# Fitting a helical minibinder to a DNA transformation protein

How does a small helical protein grip a surface where oily side chains lie among charges of both signs? This site on a DNA transformation protein offers methionines, phenylalanines and prolines to cover, but a binder must also accommodate the acidic and basic groups around them. Every structure and binding outcome described here is computed, not measured.

Target sequence: MPAIKAFLEHVLEKLTSLGPVTGRSMFGGFGVFHDEEMFGLISNDVLYLKADDSNREDYLSRGSSQYKPMPYFRVPDDVFENSEDLSRWAQKSVAIAHAPPKKKK

Starting binder, 89 residues: MSIEEIAAKLVVEIMYNFLKNGKLDTEKLDKLSNIFLDLDRKEIREALKEQAKKLKKKKGLSEEEFQIVFKGAFYFIKDLVEYKRELMN

This is the structural model for those sequences.
Amino acid sequence: MPAIKAFLEHVLEKLTSLGPVTGRSMFGGFGVFHDEEMFGLISNDVLYLKADDSNREDYLSRGSSQYKPMPYFRVPDDVFENSEDLSRWAQKSVAIAHAPPKKKK
Amino acid sequence: MSIEEIAAKLVVEIMYNFLKNGKLDTEKLDKLSNIFLDLDRKEIREALKEQAKKLKKKKGLSEEEFQIVFKGAFYFIKDLVEYKRELMN
């Protein structure tokens, strides 16, 4: 059941520039949180980040898989390996996670 | 029991079954999330928390087990509901 904590710690170290980022056991892996809002998900040592209409195509154009049915998309390997790129992509997901919920139609 | 309360009970039971058996029924969670589409985050949180508390008492869950069930249920349903609302626009 528990996911490998070493990968979580590696991800958290890469994202320290975002501020208070933490991980919690969720879904057989880890939810990744900024200030109590979930913006990422780790499953099987793969980092997925939350996306919406503003950035979903960034993931889809790279062939990233979705953690179905959730709005979390696999970080491309080149983005994950470049800490500046990862921080930029993650900052967008943090903003999405903190945005007010969309109103009902 | 309202339909939202019944759905919340089923969601937390799915999370409990995941905790014990290691398989998360994401398809059933997906279908159940439709019942929450008219609820805001606070309403979703309270419905799921109430049912998770009842399950904690019924099954004798530790605080750690309760948090896994409740938080898992909440973040799965809340994010999925908000995503579905986005797709409906």
């Amino acid at each position: 059941m528990p996911a490998i904590k070493a990968f979580l710690e590696h991800v958290l170290e890469k994202l320290t520039s975002l501020g208070p980022v933490t991980g919690r056991s969720m879904f057989g892996g880890f939810g990744v949180f900024h200030d109590e809002e979930m913006f990422g998900l780790i499953s099987n040592d793969v980092l997925y980040l939350k996306a919406d209409d503003s950035n979903r195509e960034d993931y889809l154009s790279r062939g990233s898989s979705q953690y179905k049915p959730m709005p979390y998309f696999r970080v491309p390997d080149d983005v994950f390996e470049n800490s500046e790129d990862l921080s930029r992509w993650a900052q967008k997901s943090v903003a999405i996670a903190h945005a007010p919920p969309k109103k009902k139609k | 029991m309202s339909i939202e309360e019944i759905a919340a009970k089923l969601v937390v039971e799915i999370m409990y079954n995941f905790l014990k058996n290691g398989k998360l029924d994401t398809e059933k969670l997906d279908k159940l999330s439709n019942i929450f589409l008219d609820l805001d985050r606070k309403e979703i949180r309270e419905a799921l928390k109430e049912q998770a508390k009842k399950l904690k008492k019924k099954k004798g869950l530790s605080e750690e087990e309760f948090q896994i069930v409740f938080k898992g249920a909440f973040y799965f349903i809340k994010d999925l509901v908000e995503y579905k609302r986005e797709l409906m626009n």

Each mutant is made from the template, the best design so far, and compared with it.

## Along the binder's fourth helix

What does E86N do? Binder E86 forms a salt bridge with target R56 and a hydrogen bond to the backbone of D53, while lying close to the like charges of D52 and D53.

The mutant underperforms the template by a wide margin in silico. N86 only grazes target D53 and K102, and distant contacts with F27 and G28 are lost. The salt bridge is probably worth more than relief from the neighbouring acids.

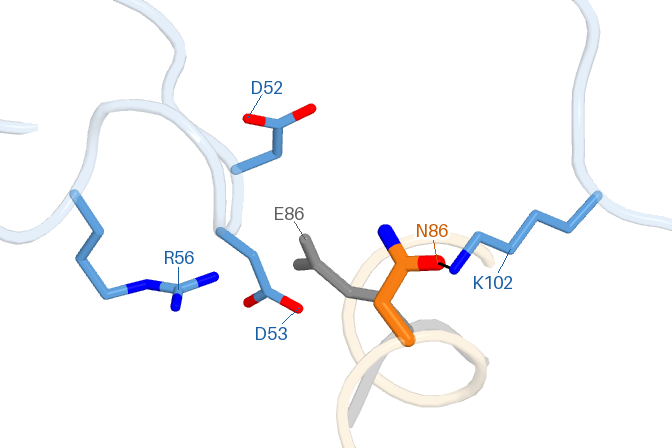
E86N beside target D52, D53, R56 and K102, with the old side chain gray, the new one orange and target residues blue. Each close-up shows one of several predicted models, with close polar atoms joined by dashes; some don't hold up in repeat predictions, and the text doesn't count them.

How do aliphatic side chains compare with rings in F76I/Y83L? Binder F76 rests against target F27, P69 and M70, and binder Y83 against target P71.

In silico, this pair heavily underperforms. No reliable bound arrangement emerges, so there are no new contacts to read. Aromatic faces often stack well on proline, which may matter here, but neither mutation can be blamed alone.

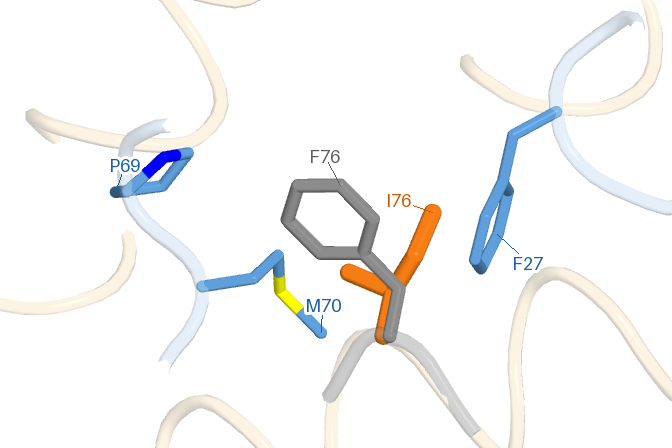
F76I laid onto the template's pose, near target F27, P69 and M70.

What happens when one side chain grows and another shrinks, in Y75W/L80V? Binder Y75 lies on target M26, F33 and M38 and hydrogen-bonds to the backbone of E36. Binder L80 touches target P69.

The mutant far outperforms the starting design in silico and becomes the template. W75 keeps the three hydrophobic partners and adds packing on target E37, without the hydrogen bond. V80 reaches both P69 and M70 of the target, while binder R41 leaves target P101. A closer hydrophobic fit is a plausible cause, though this comparison does not separate the two mutations.

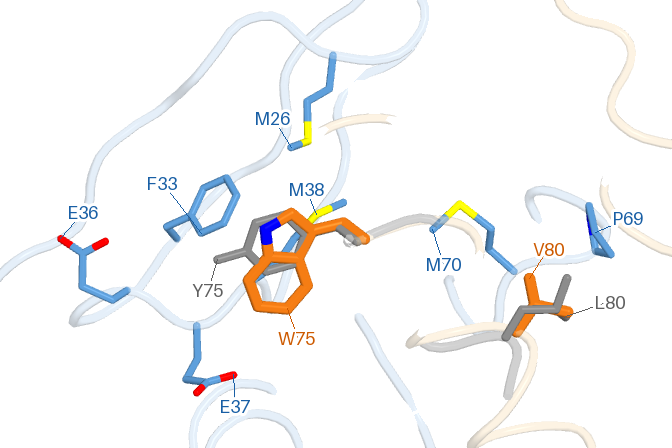
Y75W/L80V with target M26, F33, E36, E37, M38, P69 and M70.

What follows from the charge reversal K71D? Binder K71 holds its positive charge near that of target R24.

This mutant outperforms the template in silico, and D71 is carried forward. The aspartate only brushes target R24 and M26, and binder I68 now meets target S25. With no salt bridge formed, the gain more likely comes from removing repulsion.

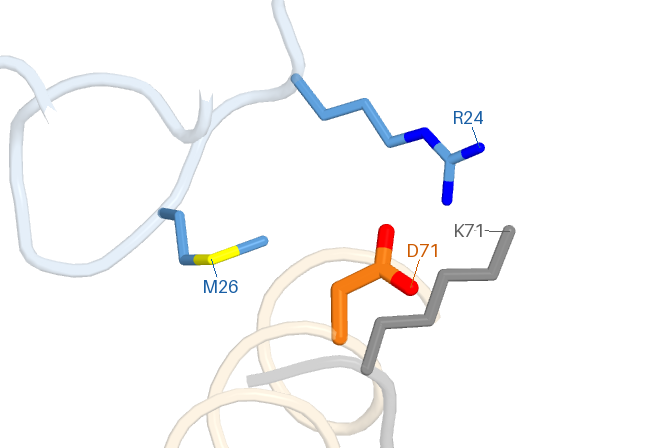
K71D near target R24 and M26.

## The first helix and the edges of the interface

How does F18I/Y83F fare? Binder F18, in the first helix, covers target loop residues F27 and G28, while binder Y83 sits on target P71.

It underperforms markedly in silico. I18 keeps target F27 but loses G28, and F83 stays on P71. Other contacts rearrange: target E37 trades binder R41 for K78 as its salt-bridge partner, and binder L24 and S33 reach target Y67 and P69, respectively. The branched isoleucine may fit the loop poorly, although it is not tested alone.

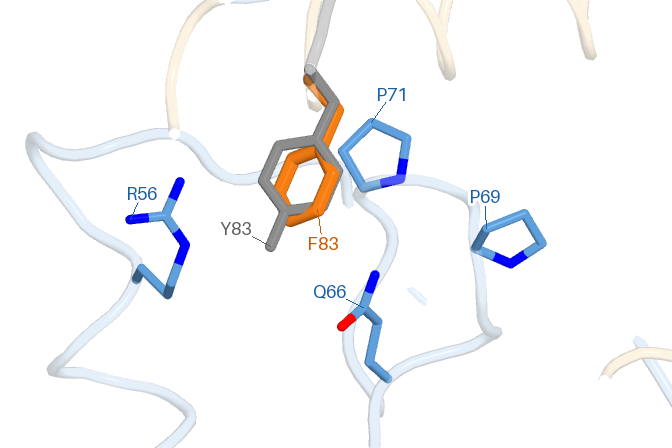
Y83F with target R56, Q66, P69 and P71.

What about adding a hydroxyl and a charge, with F18Y/N89D? Binder F18 lies against target F27 and G28, and the terminal N89 just reaches target K102.

The mutant matches the template in silico and is not kept. Y18 retains both contacts and hydrogen-bonds to the backbone of target F27, while D89 forms a salt bridge with K102. These bonds may only repay the cost of taking polar groups out of water.

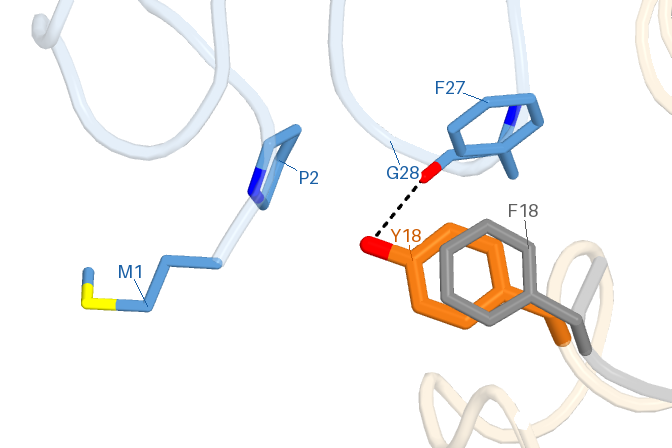
F18Y near target M1, P2, F27 and G28.

Does K54E, a charge reversal in the binder's third helix, make a difference? K54 has no lasting contact with the target.

Performance in silico is essentially unchanged, and the template stays. E54 finds no partner either, so the position is probably too remote for its charge to count.

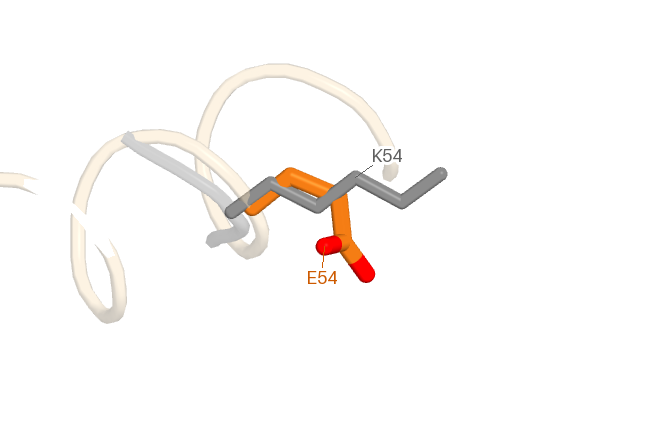
K54E, with no target residue close enough to draw.

What if two isoleucines become charged, in I6E/I68R? Binder I6, in the first helix, has no persistent target contact, and I68, in the fourth, touches target S25.

The pair underperforms severely in silico. E6 remains off the interface and R68 still meets S25, but binder M15, F18 and F76 lose contact with target F27, G28 and P69, respectively. Binder T26 and L29 now touch that proline. The charges may disturb the packing of the binder's own helices and so shift its binding face.

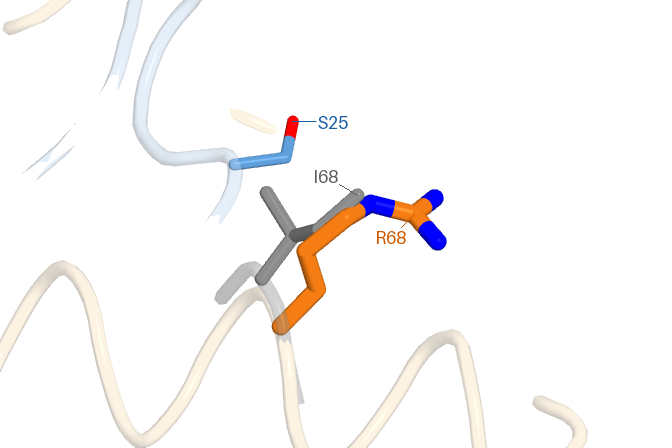
I68R beside target S25.

## The hydrophobic patch and the proline loop

How does a smaller, more polar ring behave in Y83H? The binder's tyrosine leans on target P71.

The two designs are on a par in silico, so Y83 remains. H83 covers the same proline, suggesting that this contact does not depend on tyrosine in particular.

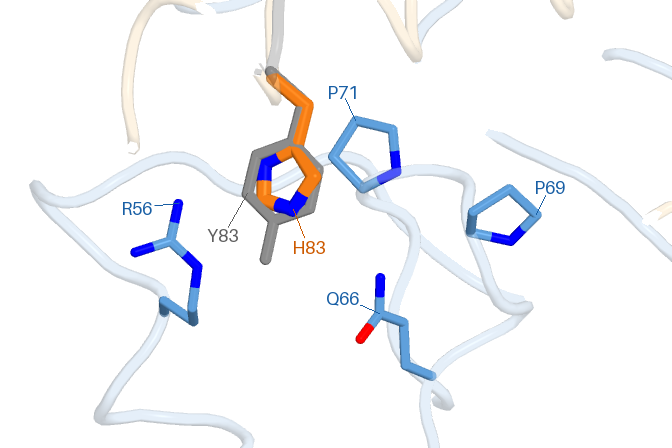
Y83H with target R56, Q66, P69 and P71.

And what of exchanging a ring for a branched chain, in W75I? Binder W75 spans target M26, F33, E37 and M38.

This mutant holds level in silico, leaving the template in place. I75 keeps target M26, F33 and M38. Binder R41 gives up its bridge to target E37 and touches P101, and binder I68 leaves target S25. Covering the three hydrophobic residues seems to matter more than aromatic character.

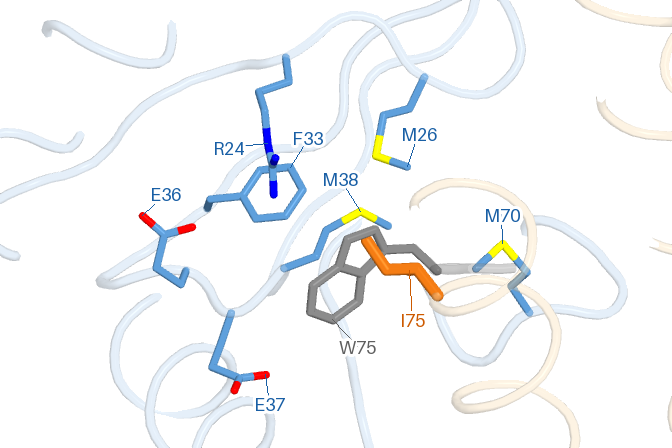
W75I among target R24, M26, F33, E36, E37, M38 and M70.

What do two phenylalanines do in V80F/Y83F? Binder V80 sits against target P69 and M70, and binder Y83, one helical turn away, against target P71.

The result greatly underperforms in silico, and the complex cannot be modelled with confidence. A likely explanation is that phenylalanine is too bulky for the space valine occupies, though no contacts are available to confirm it.

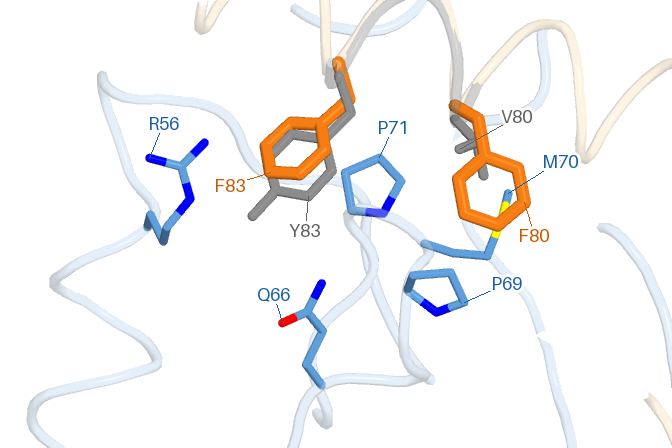
V80F/Y83F with target R56, Q66, P69, M70 and P71.

## The target's loops and lysine tail

What comes of F18Q/R85V? Binder F18 contacts target F27 and G28, while R85, late in the fourth helix, has no steady partner.

In silico the mutant outperforms the template, and both mutations are carried forward. Q18 still lies on target F27 and hydrogen-bonds to the backbone of G28. V85 settles against target K103 and K104, and binder N89 gains a hydrogen bond to the K103 backbone. The benefit could come from the glutamine's bond, from removing a positive charge near the lysines, or from both.

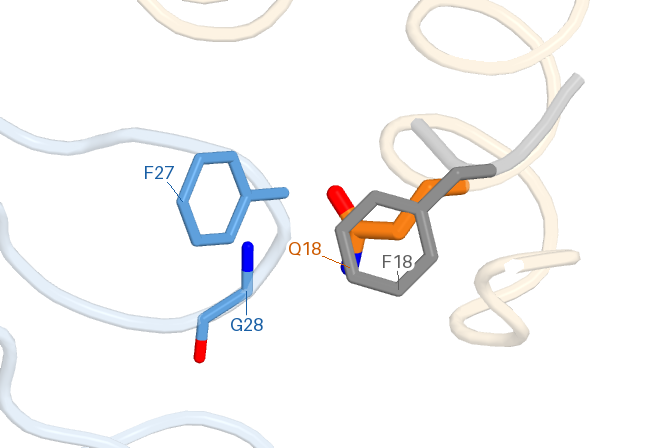
F18Q beside target F27 and G28.

How does K78W/N89Q compare? Binder K78 sits near the like charge of target K50. Binder N89 hydrogen-bonds to the backbone of target K103 and K105 and rests against K105.

It roughly ties in silico and is set aside. W78 touches target P101, while binder E82 leaves that proline for a salt bridge with target K50. Q89 only skims target K102, which binder V85 now contacts too. Gains near K50 may offset the lost hydrogen bonds to the tail.

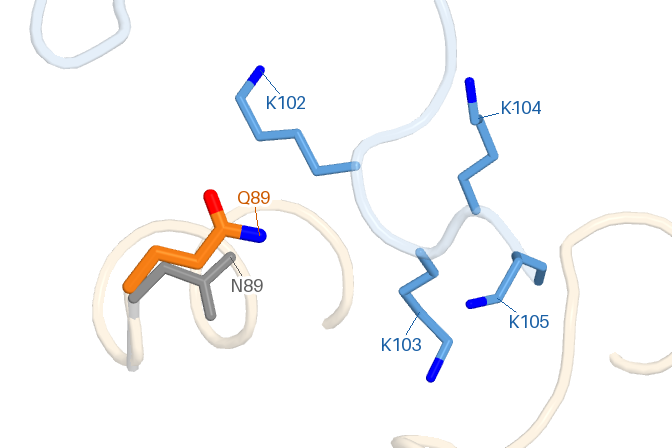
N89Q near target K102, K103, K104 and K105.

What is the effect of D38N/F76A? Binder D38, in a loop, forms a salt bridge with target K104, and binder F76 touches target F27, P69 and M70.

The mutant performs much like the template in silico, which is retained. N38 hydrogen-bonds to K104, and A76 keeps only F27. New contacts may compensate: binder T26 reaches target P69, binder E82 pairs with target K50, and binder E86 touches target D53. In this background, a ring at position 76 appears dispensable.

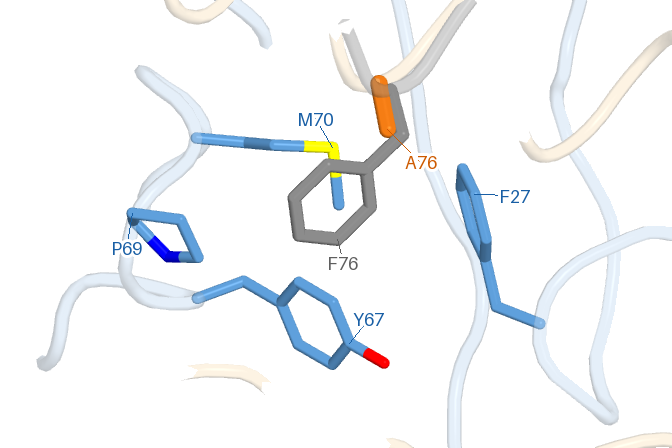
F76A with target F27, Y67, P69 and M70.

## Rings on the fourth helix

What does restoring tyrosine with W75Y do? Binder W75 covers target M26, F33, E37 and M38.

There is little difference in silico, and W75 stays. Y75 holds the three hydrophobic partners, and binder R41 regains target P101. This hints that L80V contributed much of the gain from Y75W/L80V, although the background has since changed.

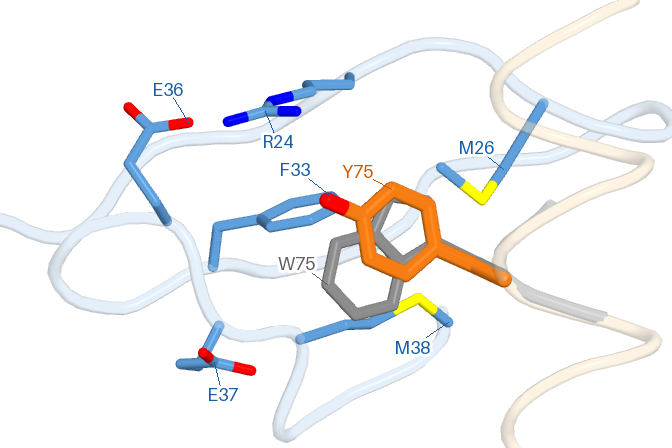
W75Y among target R24, M26, F33, E36, E37 and M38.

How does Y83F behave by itself? Binder Y83 lies on target P71, and the mutation removes only its hydroxyl.

The mutant is comparable to the template in silico and does not replace it. F83 keeps the proline contact. The large losses with F18I/Y83F and V80F/Y83F therefore probably stem from F18I and V80F.

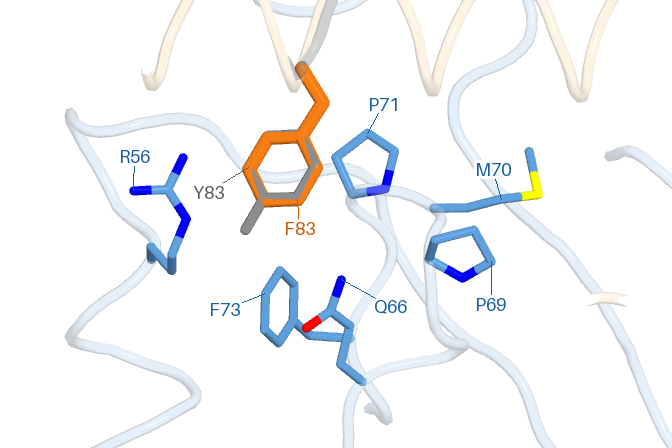
Y83F with target R56, Q66, P69, M70, P71 and F73.

## What this target wants from a binder

The best design carries F18Q/K71D/Y75W/L80V/R85V. It far outperforms the starting binder in silico, and its interface is predicted with confidence.

Final sequence: MSIEEIAAKLVVEIMYNQLKNGKLDTEKLDKLSNIFLDLDRKEIREALKEQAKKLKKKKGLSEEEFQIVFDGAFWFIKDVVEYKVELMN

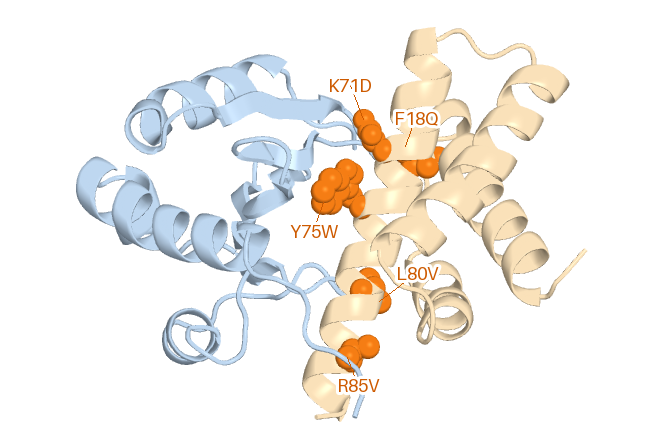
The whole final complex, with the target pale blue, the binder pale orange and side chains that differ from the start as orange spheres.

The predictions favor an interface carried mainly by the binder's fourth helix. Position 75 should cover target M26, F33 and M38, and tryptophan, tyrosine and isoleucine all serve. A compact valine at 80 suits target P69 and M70. At 83, tyrosine, phenylalanine or histidine supplies a ring for target P71. Binder F76 spans two target loops, yet alanine is tolerated there alongside D38N.

Binder M15, Q18 and L24 gather around target F27, and the favored side chains at 18 also reach target G28. Among the charged positions, the predictions favor glutamate at 86 facing target R56, and aspartate over lysine at 71 near target R24. Valine at 85, tested only together with Q18, lies against the lysine tail. Binder D79 pairs with target K50 in both the starting and final models, but is never varied.

The predictions argue against asparagine at 86 and, less directly, against a bulky ring at 80, isoleucine at 18, replacing the rings at 76 and 83 together, and charging positions 6 and 68 together.